# A minibinder against a ricin B lectin domain-containing protein

A valine, set between an aspartate and a glycine in an acidic loop, marks the site studied here on a ricin B lectin domain-containing protein. Neighbouring strands and a glycine-rich loop complete the surface. All structures and outcomes were computed, and none was measured.

Target sequence: MLKKIAAMGAAGVLCWGLNTAPASAAATMEYVHIESVADVGECLDYRSDWGPYTTTCNEGAYQTWLMSPYAETETELRQNAGARLCLVARNGVPVMRDCIAGDQAALWTLHDGGGAGWQLVNKATKTCLVAGSDDHHRVGMNTCSTGGSRSWILYT

Starting 65-residue minibinder: MSDPNSYEFDKADSLEEQAAKVREAMKSMNPEEREKLKALFRRFLELVADGSPPYGPDGKLRITL

Folding the sequences together gives this model.
Amino acid sequence: MLKKIAAMGAAGVLCWGLNTAPASAAATMEYVHIESVADVGECLDYRSDWGPYTTTCNEGAYQTWLMSPYAETETELRQNAGARLCLVARNGVPVMRDCIAGDQAALWTLHDGGGAGWQLVNKATKTCLVAGSDDHHRVGMNTCSTGGSRSWILYT
Amino acid sequence: MSDPNSYEFDKADSLEEQAAKVREAMKSMNPEEREKLKALFRRFLELVADGSPPYGPDGKLRITL
Repeated sequence: MLKKIAAMGAAGVLCWGLNTAPASAAATMEYVHIESVADVGECLDYRSDWGPYTTTCNEGAYQTWLMSPYAETETELRQNAGARLCLVARNGVPVMRDCIAGDQAALWTLHDGGGAGWQLVNKATKTCLVAGSDDHHRVGMNTCSTGGSRSWILYT
Repeated sequence: MSDPNSYEFDKADSLEEQAAKVREAMKSMNPEEREKLKALFRRFLELVADGSPPYGPDGKLRITL
């Protein structure tokens, strides 16, 4: 309720970009695990040699992501371990990179899939995070269709 | 005796609760059984996406591969 009111209030302000940058940096971030619907029981993780991928959910720090409470508007997805990198879409591929303020490729919008989980829509590309089908289950980017590979469960 | 080709979903469970139960069930499964349960879950979500999972009057839906 408050967040919708704040977004509506921001609609009356012409400086849209200025209102988004500091909104949740100091606010209570949500700590979530991001589970693949296509491969239930596997959660988003990161290895430097493979990049972002899914593997057995362990609820550990490498599978814990910091997310804004305003994620339906926009959020970073910052890993809560190691170098605390952000999920970023680069050259059509999800990668882990430094979290840079203003980088639209590091910003995501949670789109409600109508009870079939969330879609994670990248703000720069307007495409969705998809579960990987290769032997390492490395995640990819593709159109935001209704297929199960675009669907994610966020849980605490 | 597990039936790896079948799984029962409860209307009372949210999607998050369904997934949590599946994660727990997978702890006692071999890799082949886990892959079948993933396939059952994908089929369940196709029914959810179509808007009318066919739960019985007891609130249960059993899906068989």

The binder initially met the site with two helices. From helix 1, Leu15 lay against target Ala116 and Ile153, Val22 and Met26 against target Val40, and Arg23 beside target Glu35. From helix 2, Phe41 also met Val40, while Lys38 and Arg42 faced the acidic loop. A script chose the substitutions, and each trial was compared with the parent, the best design up to that point. Substituted positions always belong to the binder.

## Helix 1 and the preceding loop

In trial 1, Lys11Leu improved predicted binding. Neither side chain at this loop position made steady contact with the target, so the effect was presumably indirect. Elsewhere, binder Lys38 gained packing against target Glu42, and binder Leu45 loosened from target Val37. Leu11 was carried forward.

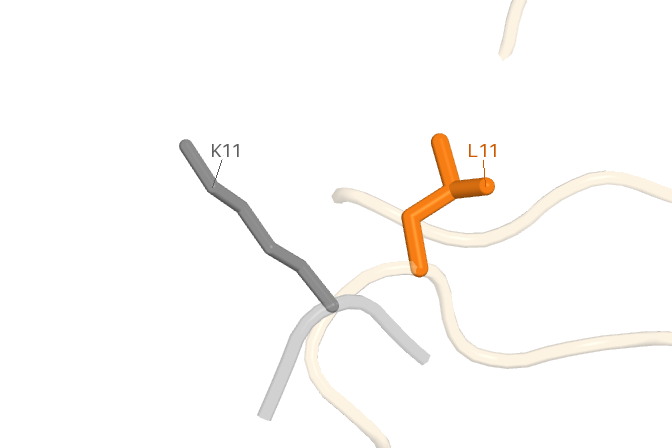
Lys11Leu, with no target residue near enough to draw; close-ups show the old side chain in gray, the new one in orange and target residues in blue. These views use one predicted model apiece and draw its polar contacts as dashes; some don't hold up in repeat predictions, and the text doesn't count them.

Trial 2 introduced Leu15Phe in helix 1, and predicted affinity decreased sharply. The leucine had rested on target Ala116 and Ile153, whereas the phenylalanine lay against Leu2 near the target's N terminus. In this background the ring did not take over the hydrophobic patch, which may explain the loss. The parent was retained.

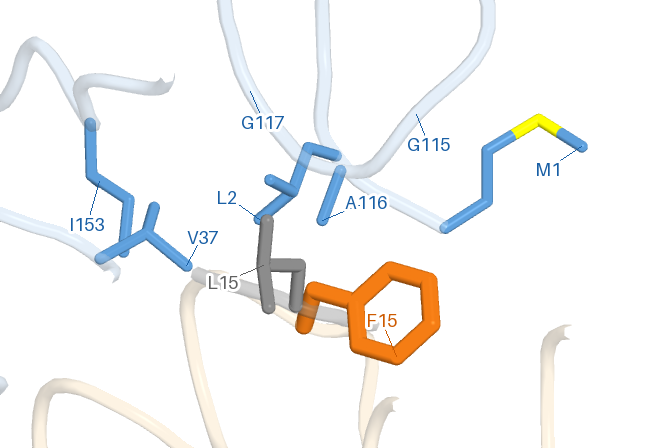
Leu15Phe, with target Leu2, Val37, Ala116 and Ile153 among the residues drawn.

## Helix 2 and the acidic loop

The Leu40Ile/Leu45Ala variant of trial 3 ranked higher and became the parent. Position 40 had no steady target contact in either form, and position 45 only grazed target Val37. Binder Phe41 now reached Val37, Lys38 met target Val40, and Arg23 met target Gly41, although Arg23 lost a hydrogen bond to target Tyr155 and Lys38 its packing on target Glu42. A smaller residue at 45 may have let helix 2 settle closer, but the two substitutions were not separated.

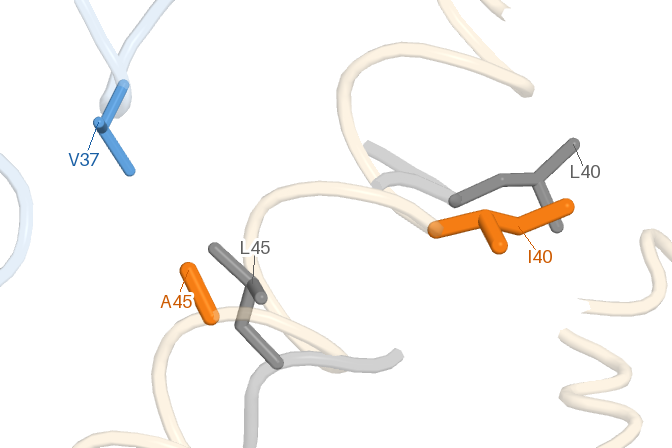
Leu40Ile/Leu45Ala beside target Val37.

Lys38Leu, in trial 4, greatly reduced predicted binding. The lysine had lain along target Asp39 and Val40 and formed salt bridges with Asp39 and Glu42. Leucine offered hydrocarbon but no charge to pair with these carboxylates, a likely reason why the variant could not be placed reliably. It was discarded.

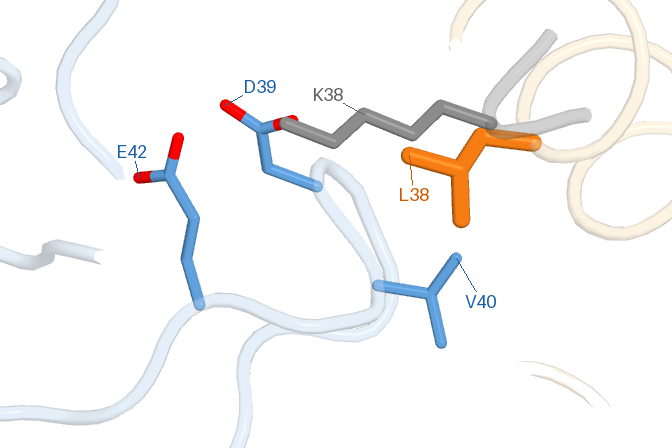
Lys38Leu overlaid on the parent's pose, with target Asp39, Val40 and Glu42.

Trial 5 combined Glu16Gln/Ala19Leu/Lys38Ile and scored far below the parent, which was kept. In helix 1, Glu16 had packed against target Ile153 and Tyr155, and Ala19 had lightly touched target Glu35, Val40 and Ile153. No dependable complex emerged. Removing the charge at 38 could have sufficed, given the preceding trial, so the helix 1 substitutions could not be judged individually.

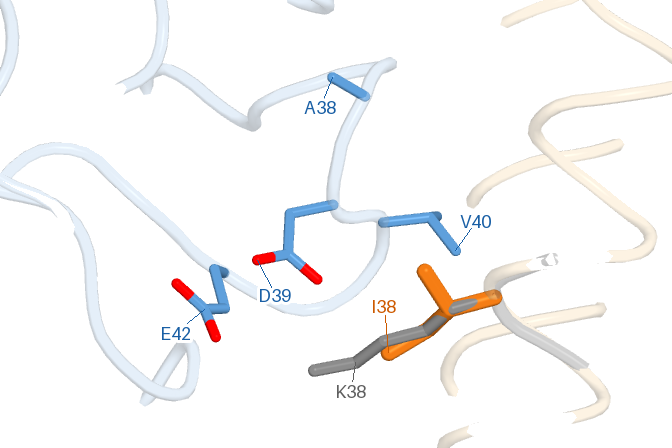
Lys38Ile overlaid on the parent's pose, with target Ala38, Asp39, Val40 and Glu42.

With Arg42Tyr in trial 6, predicted binding was essentially unchanged. The arginine had packed against target Ala38 and hydrogen-bonded to its backbone. Tyrosine gave up that bond but kept the packing and reached target Gly148, while binder Leu15 added contact with target Gly115. These gains and losses apparently balanced, and Arg42 stayed.

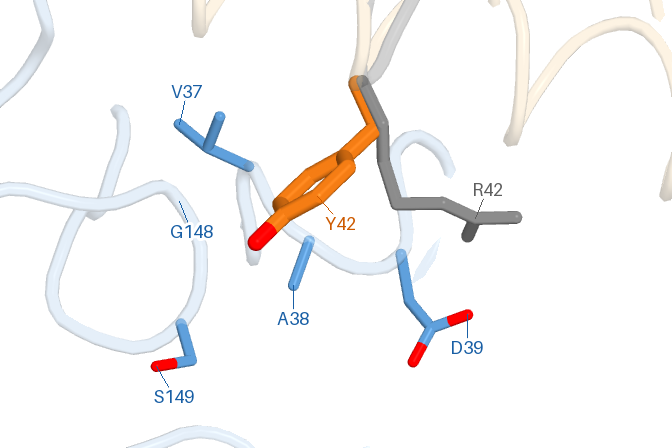
Arg42Tyr, with target Ala38, Asp39 and Gly148 among the residues drawn.

Predicted affinity decreased steeply in trial 7, which tested Phe41Leu/Val48Ile in helix 2. Phe41 had spanned target Val37, Val40 and Ile153, and Val48 had fitted against target Gly115 and Ala116. The variant's placement was uncertain, and it was dropped. Leucine may have underfilled the broad hydrophobic patch, or isoleucine may have crowded the glycine-rich loop.

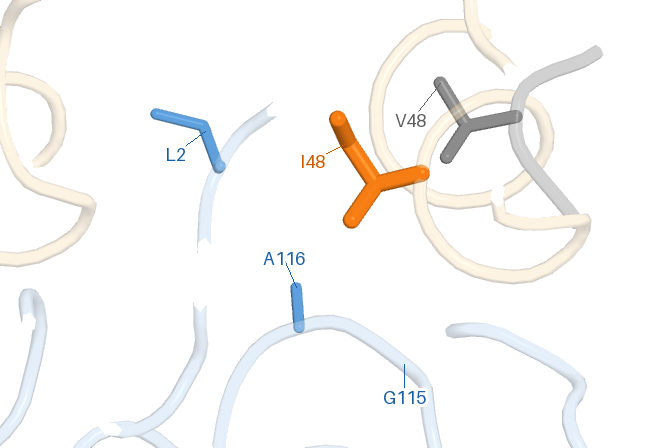
Val48Ile near target Leu2, Gly115 and Ala116.

## Helix 1 and the strand surface

Leu15Tyr/Arg23Ser ranked far lower in trial 8 and was not kept. Arg23 had stretched across target Gly41, Cys57 and Tyr155 and formed a salt bridge with target Glu35. Serine lacked both the reach and the charge, while tyrosine brought a bulky, partly polar ring to the Ala116 and Ile153 patch. Either could explain why no convincing binding mode was found.

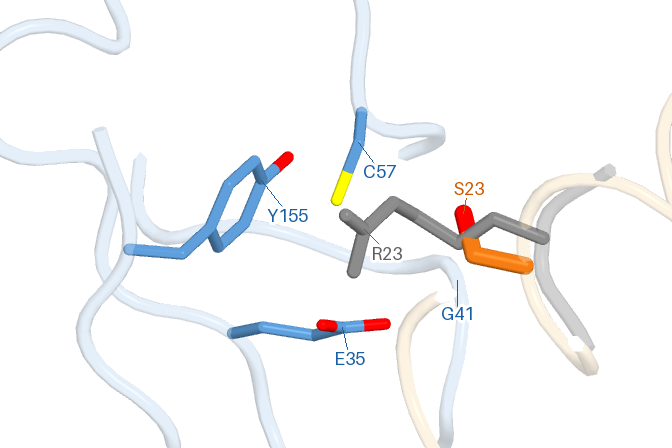
Arg23Ser overlaid on the parent's pose, with target Glu35, Gly41, Cys57 and Tyr155.

Trial 9, Arg23Met/Arg42Gln, also scored far below the parent and was set aside. The variant had no well-defined position on the target. Methionine preserved much of the length at 23 but could not pair with target Glu35, and glutamine replaced the arginine at target Ala38. Because position 42 had tolerated tyrosine, position 23 was the likelier cause, though this was not isolated.

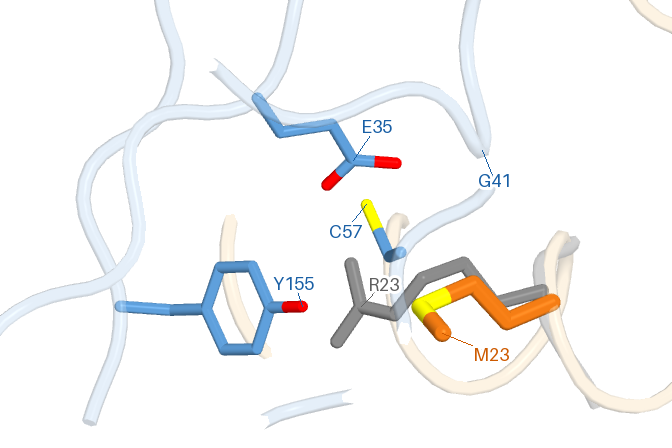
Arg23Met overlaid on the parent's pose, with target Glu35, Gly41, Cys57 and Tyr155.

In trial 10, Arg23Asp alone strongly reduced predicted binding. The binder adopted a different pose, in which the aspartate had no steady target partner. In the original pose, a short, negative side chain would have faced target Glu35, plausibly turning attraction into repulsion. The arginine was retained.

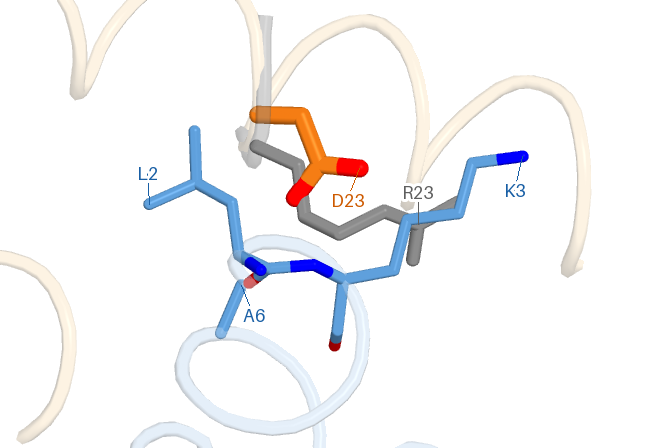
Arg23Asp, with the parent binder overlaid on the variant's pose and target Leu2, Lys3 and Ala6 drawn.

## The hydrophobic patch and its periphery

Asp50Ser increased predicted affinity in trial 11 and entered the parent. Neither residue at this helix 2 position engaged the target steadily, but binder Arg42 gained a salt bridge with target Asp39. Removing a negative charge may have suited the acidic site, although no direct contact established this.

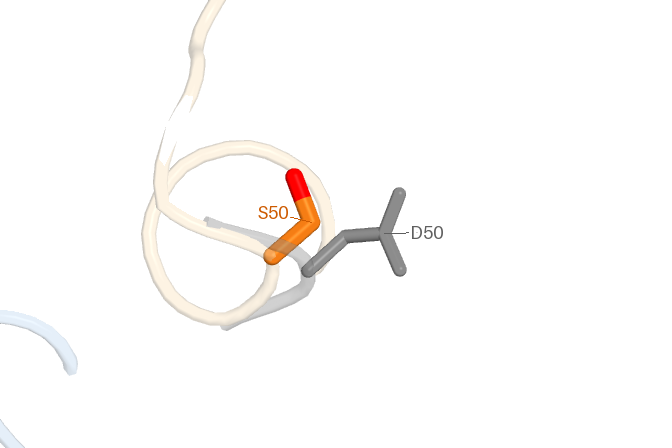
Asp50Ser, with no target residue near enough to draw.

Trial 12 brought together Leu15Phe/Ala39Glu/Glu46Ala, and predicted binding was improved. Phe15 now kept the leucine's contacts with target Ala116 and Ile153 and extended to Val37 and Gly117. Binder Ala19 settled against Ile153, while binder Glu16 left target Tyr155. Positions 39 and 46, in helix 2, had no steady target contacts before or after. The contrast with trial 2 suggested that seating the ring depended on the surrounding sequence, and no single substitution could be credited. All three were carried forward.

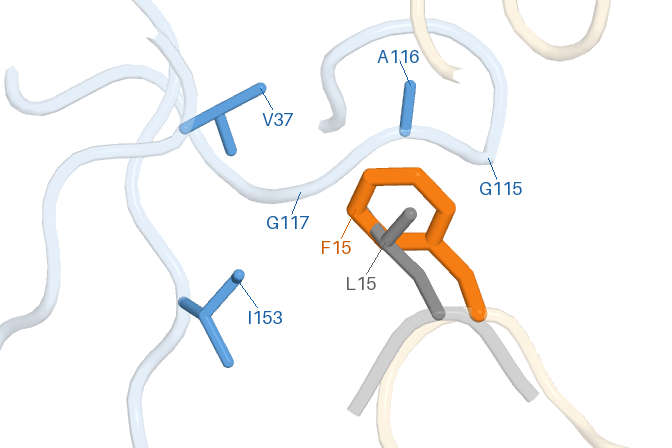
Leu15Phe with target Val37, Gly115, Ala116, Gly117 and Ile153.

The Ala19Glu/Phe41Met pair of trial 13 ranked far lower and was rejected. Both original residues had packed against target Ile153, with Phe41 also covering Val37 and Val40, and the variant could not be docked with confidence. Glutamate may have fitted poorly in a tight, largely nonpolar space near target Glu35, and flexible methionine may have been a poor replacement for the flat ring.

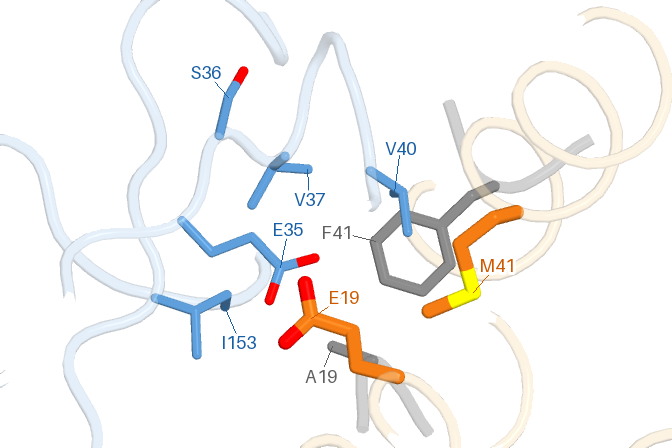
Ala19Glu/Phe41Met with target Glu35, Ser36, Val37, Val40 and Ile153.

In trial 14, Met26Leu/Ala45Ile/Ala49Tyr reduced predicted binding. Leu26 in helix 1 preserved the contact with target Val40. In helix 2, where both alanines had only brushed the target, Ile45 packed on target Val37, and Tyr49 met target Ala116, Thr146 and Gly147, hydrogen-bonding to Ser151 and the Gly147 backbone. However, binder Phe15, Arg23 and Phe41 lost contact with target Gly117, Gly41 and Val37, respectively. Added bulk at the edge may have displaced the central side chains. The parent was kept.

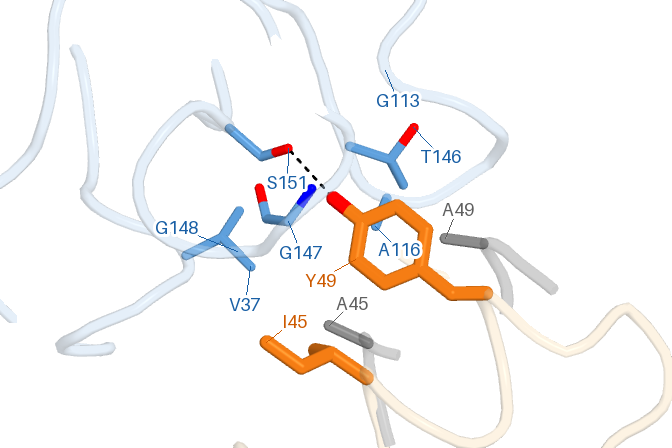
Ala45Ile/Ala49Tyr, with target Val37, Ala116, Thr146, Gly147 and Ser151 among the residues drawn.

## The surface around target Glu35

Arg23His, in trial 15, caused a large decrease in predicted affinity and was not adopted. Histidine touched only target Gly41, giving up the Glu35 salt bridge and the packing on Cys57 and Tyr155. Binder Ala19 and Phe41 also came away from target Ile153. A shorter, mostly neutral side chain seemed unable to hold this side of the interface.

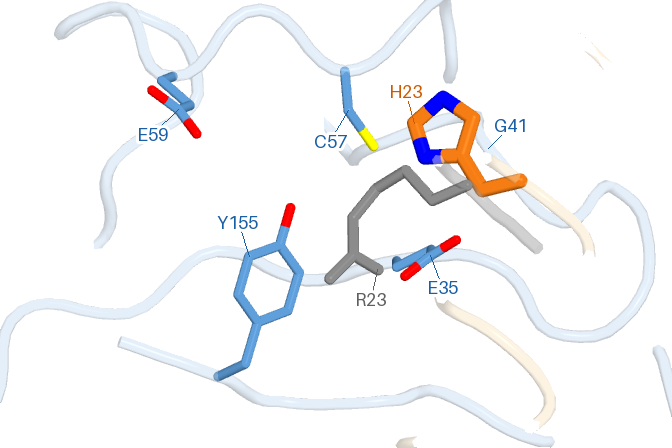
Arg23His with target Glu35, Gly41, Cys57, Glu59 and Tyr155.

Arg23Lys scored below the parent in trial 16, though less severely than histidine had. Lysine kept the salt bridge with target Glu35 and the contact with Gly41, and hydrogen-bonded to Tyr155, but no longer packed against Glu35, Cys57 or Tyr155. Charge thus appeared to supply only part of the arginine's contribution, with its broad guanidinium group probably supplying the rest. Arg23 remained.

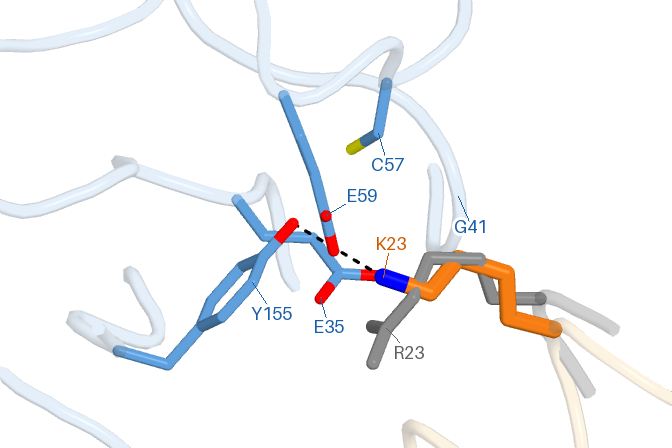
Arg23Lys with target Glu35, Gly41, Cys57, Glu59 and Tyr155.

## The complete interface

The best design came from trial 12 and carried Lys11Leu/Leu15Phe/Ala39Glu/Leu40Ile/Leu45Ala/Glu46Ala/Asp50Ser. It ranked far above the starting design, and its interface was predicted with confidence.

Final sequence: MSDPNSYEFDLADSFEEQAAKVREAMKSMNPEEREKLKEIFRRFAALVASGSPPYGPDGKLRITL

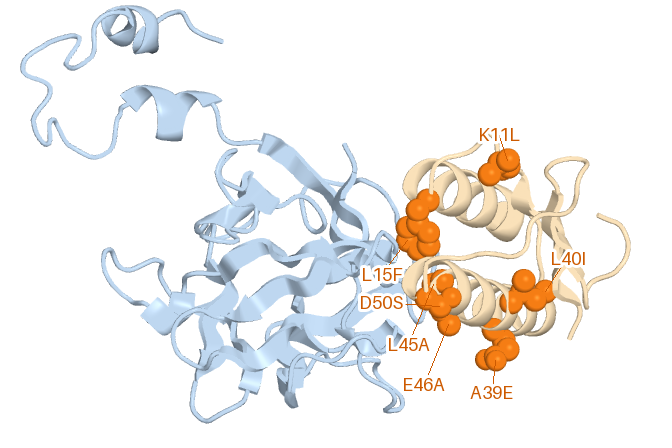
The final complex, with the target in pale blue, the binder in pale orange and side chains that differ from the start as orange spheres.

The predictions favored a hydrophobic centre flanked by positive charges. Binder position 23 was best served by arginine, which paired with target Glu35 and lay across Gly41, Cys57 and Tyr155. Position 38 favored lysine, facing target Asp39 and Glu42. Position 42 was more tolerant, with arginine or tyrosine against target Ala38.

In the centre, the favored design placed binder Phe41 over target Val37, Val40 and Ile153, with binder Val22 and Met26 also on Val40. Position 15 supplied a hydrophobic side chain for target Ala116 and Ile153, with phenylalanine fitting only in the later background. Small residues at 19, 45 and 49 and valine at 48 accompanied the best results, although the evidence for these and for Phe41 came from combined substitutions. Away from direct contact, Leu11 and Ser50 were each expected to help.

The predictions argued most clearly against removing the positive charge at 38 and against removing or reversing it at 23. More tentatively, they disfavored replacing the ring at 41, placing an acid at 19, and adding peripheral bulk at the expense of central packing.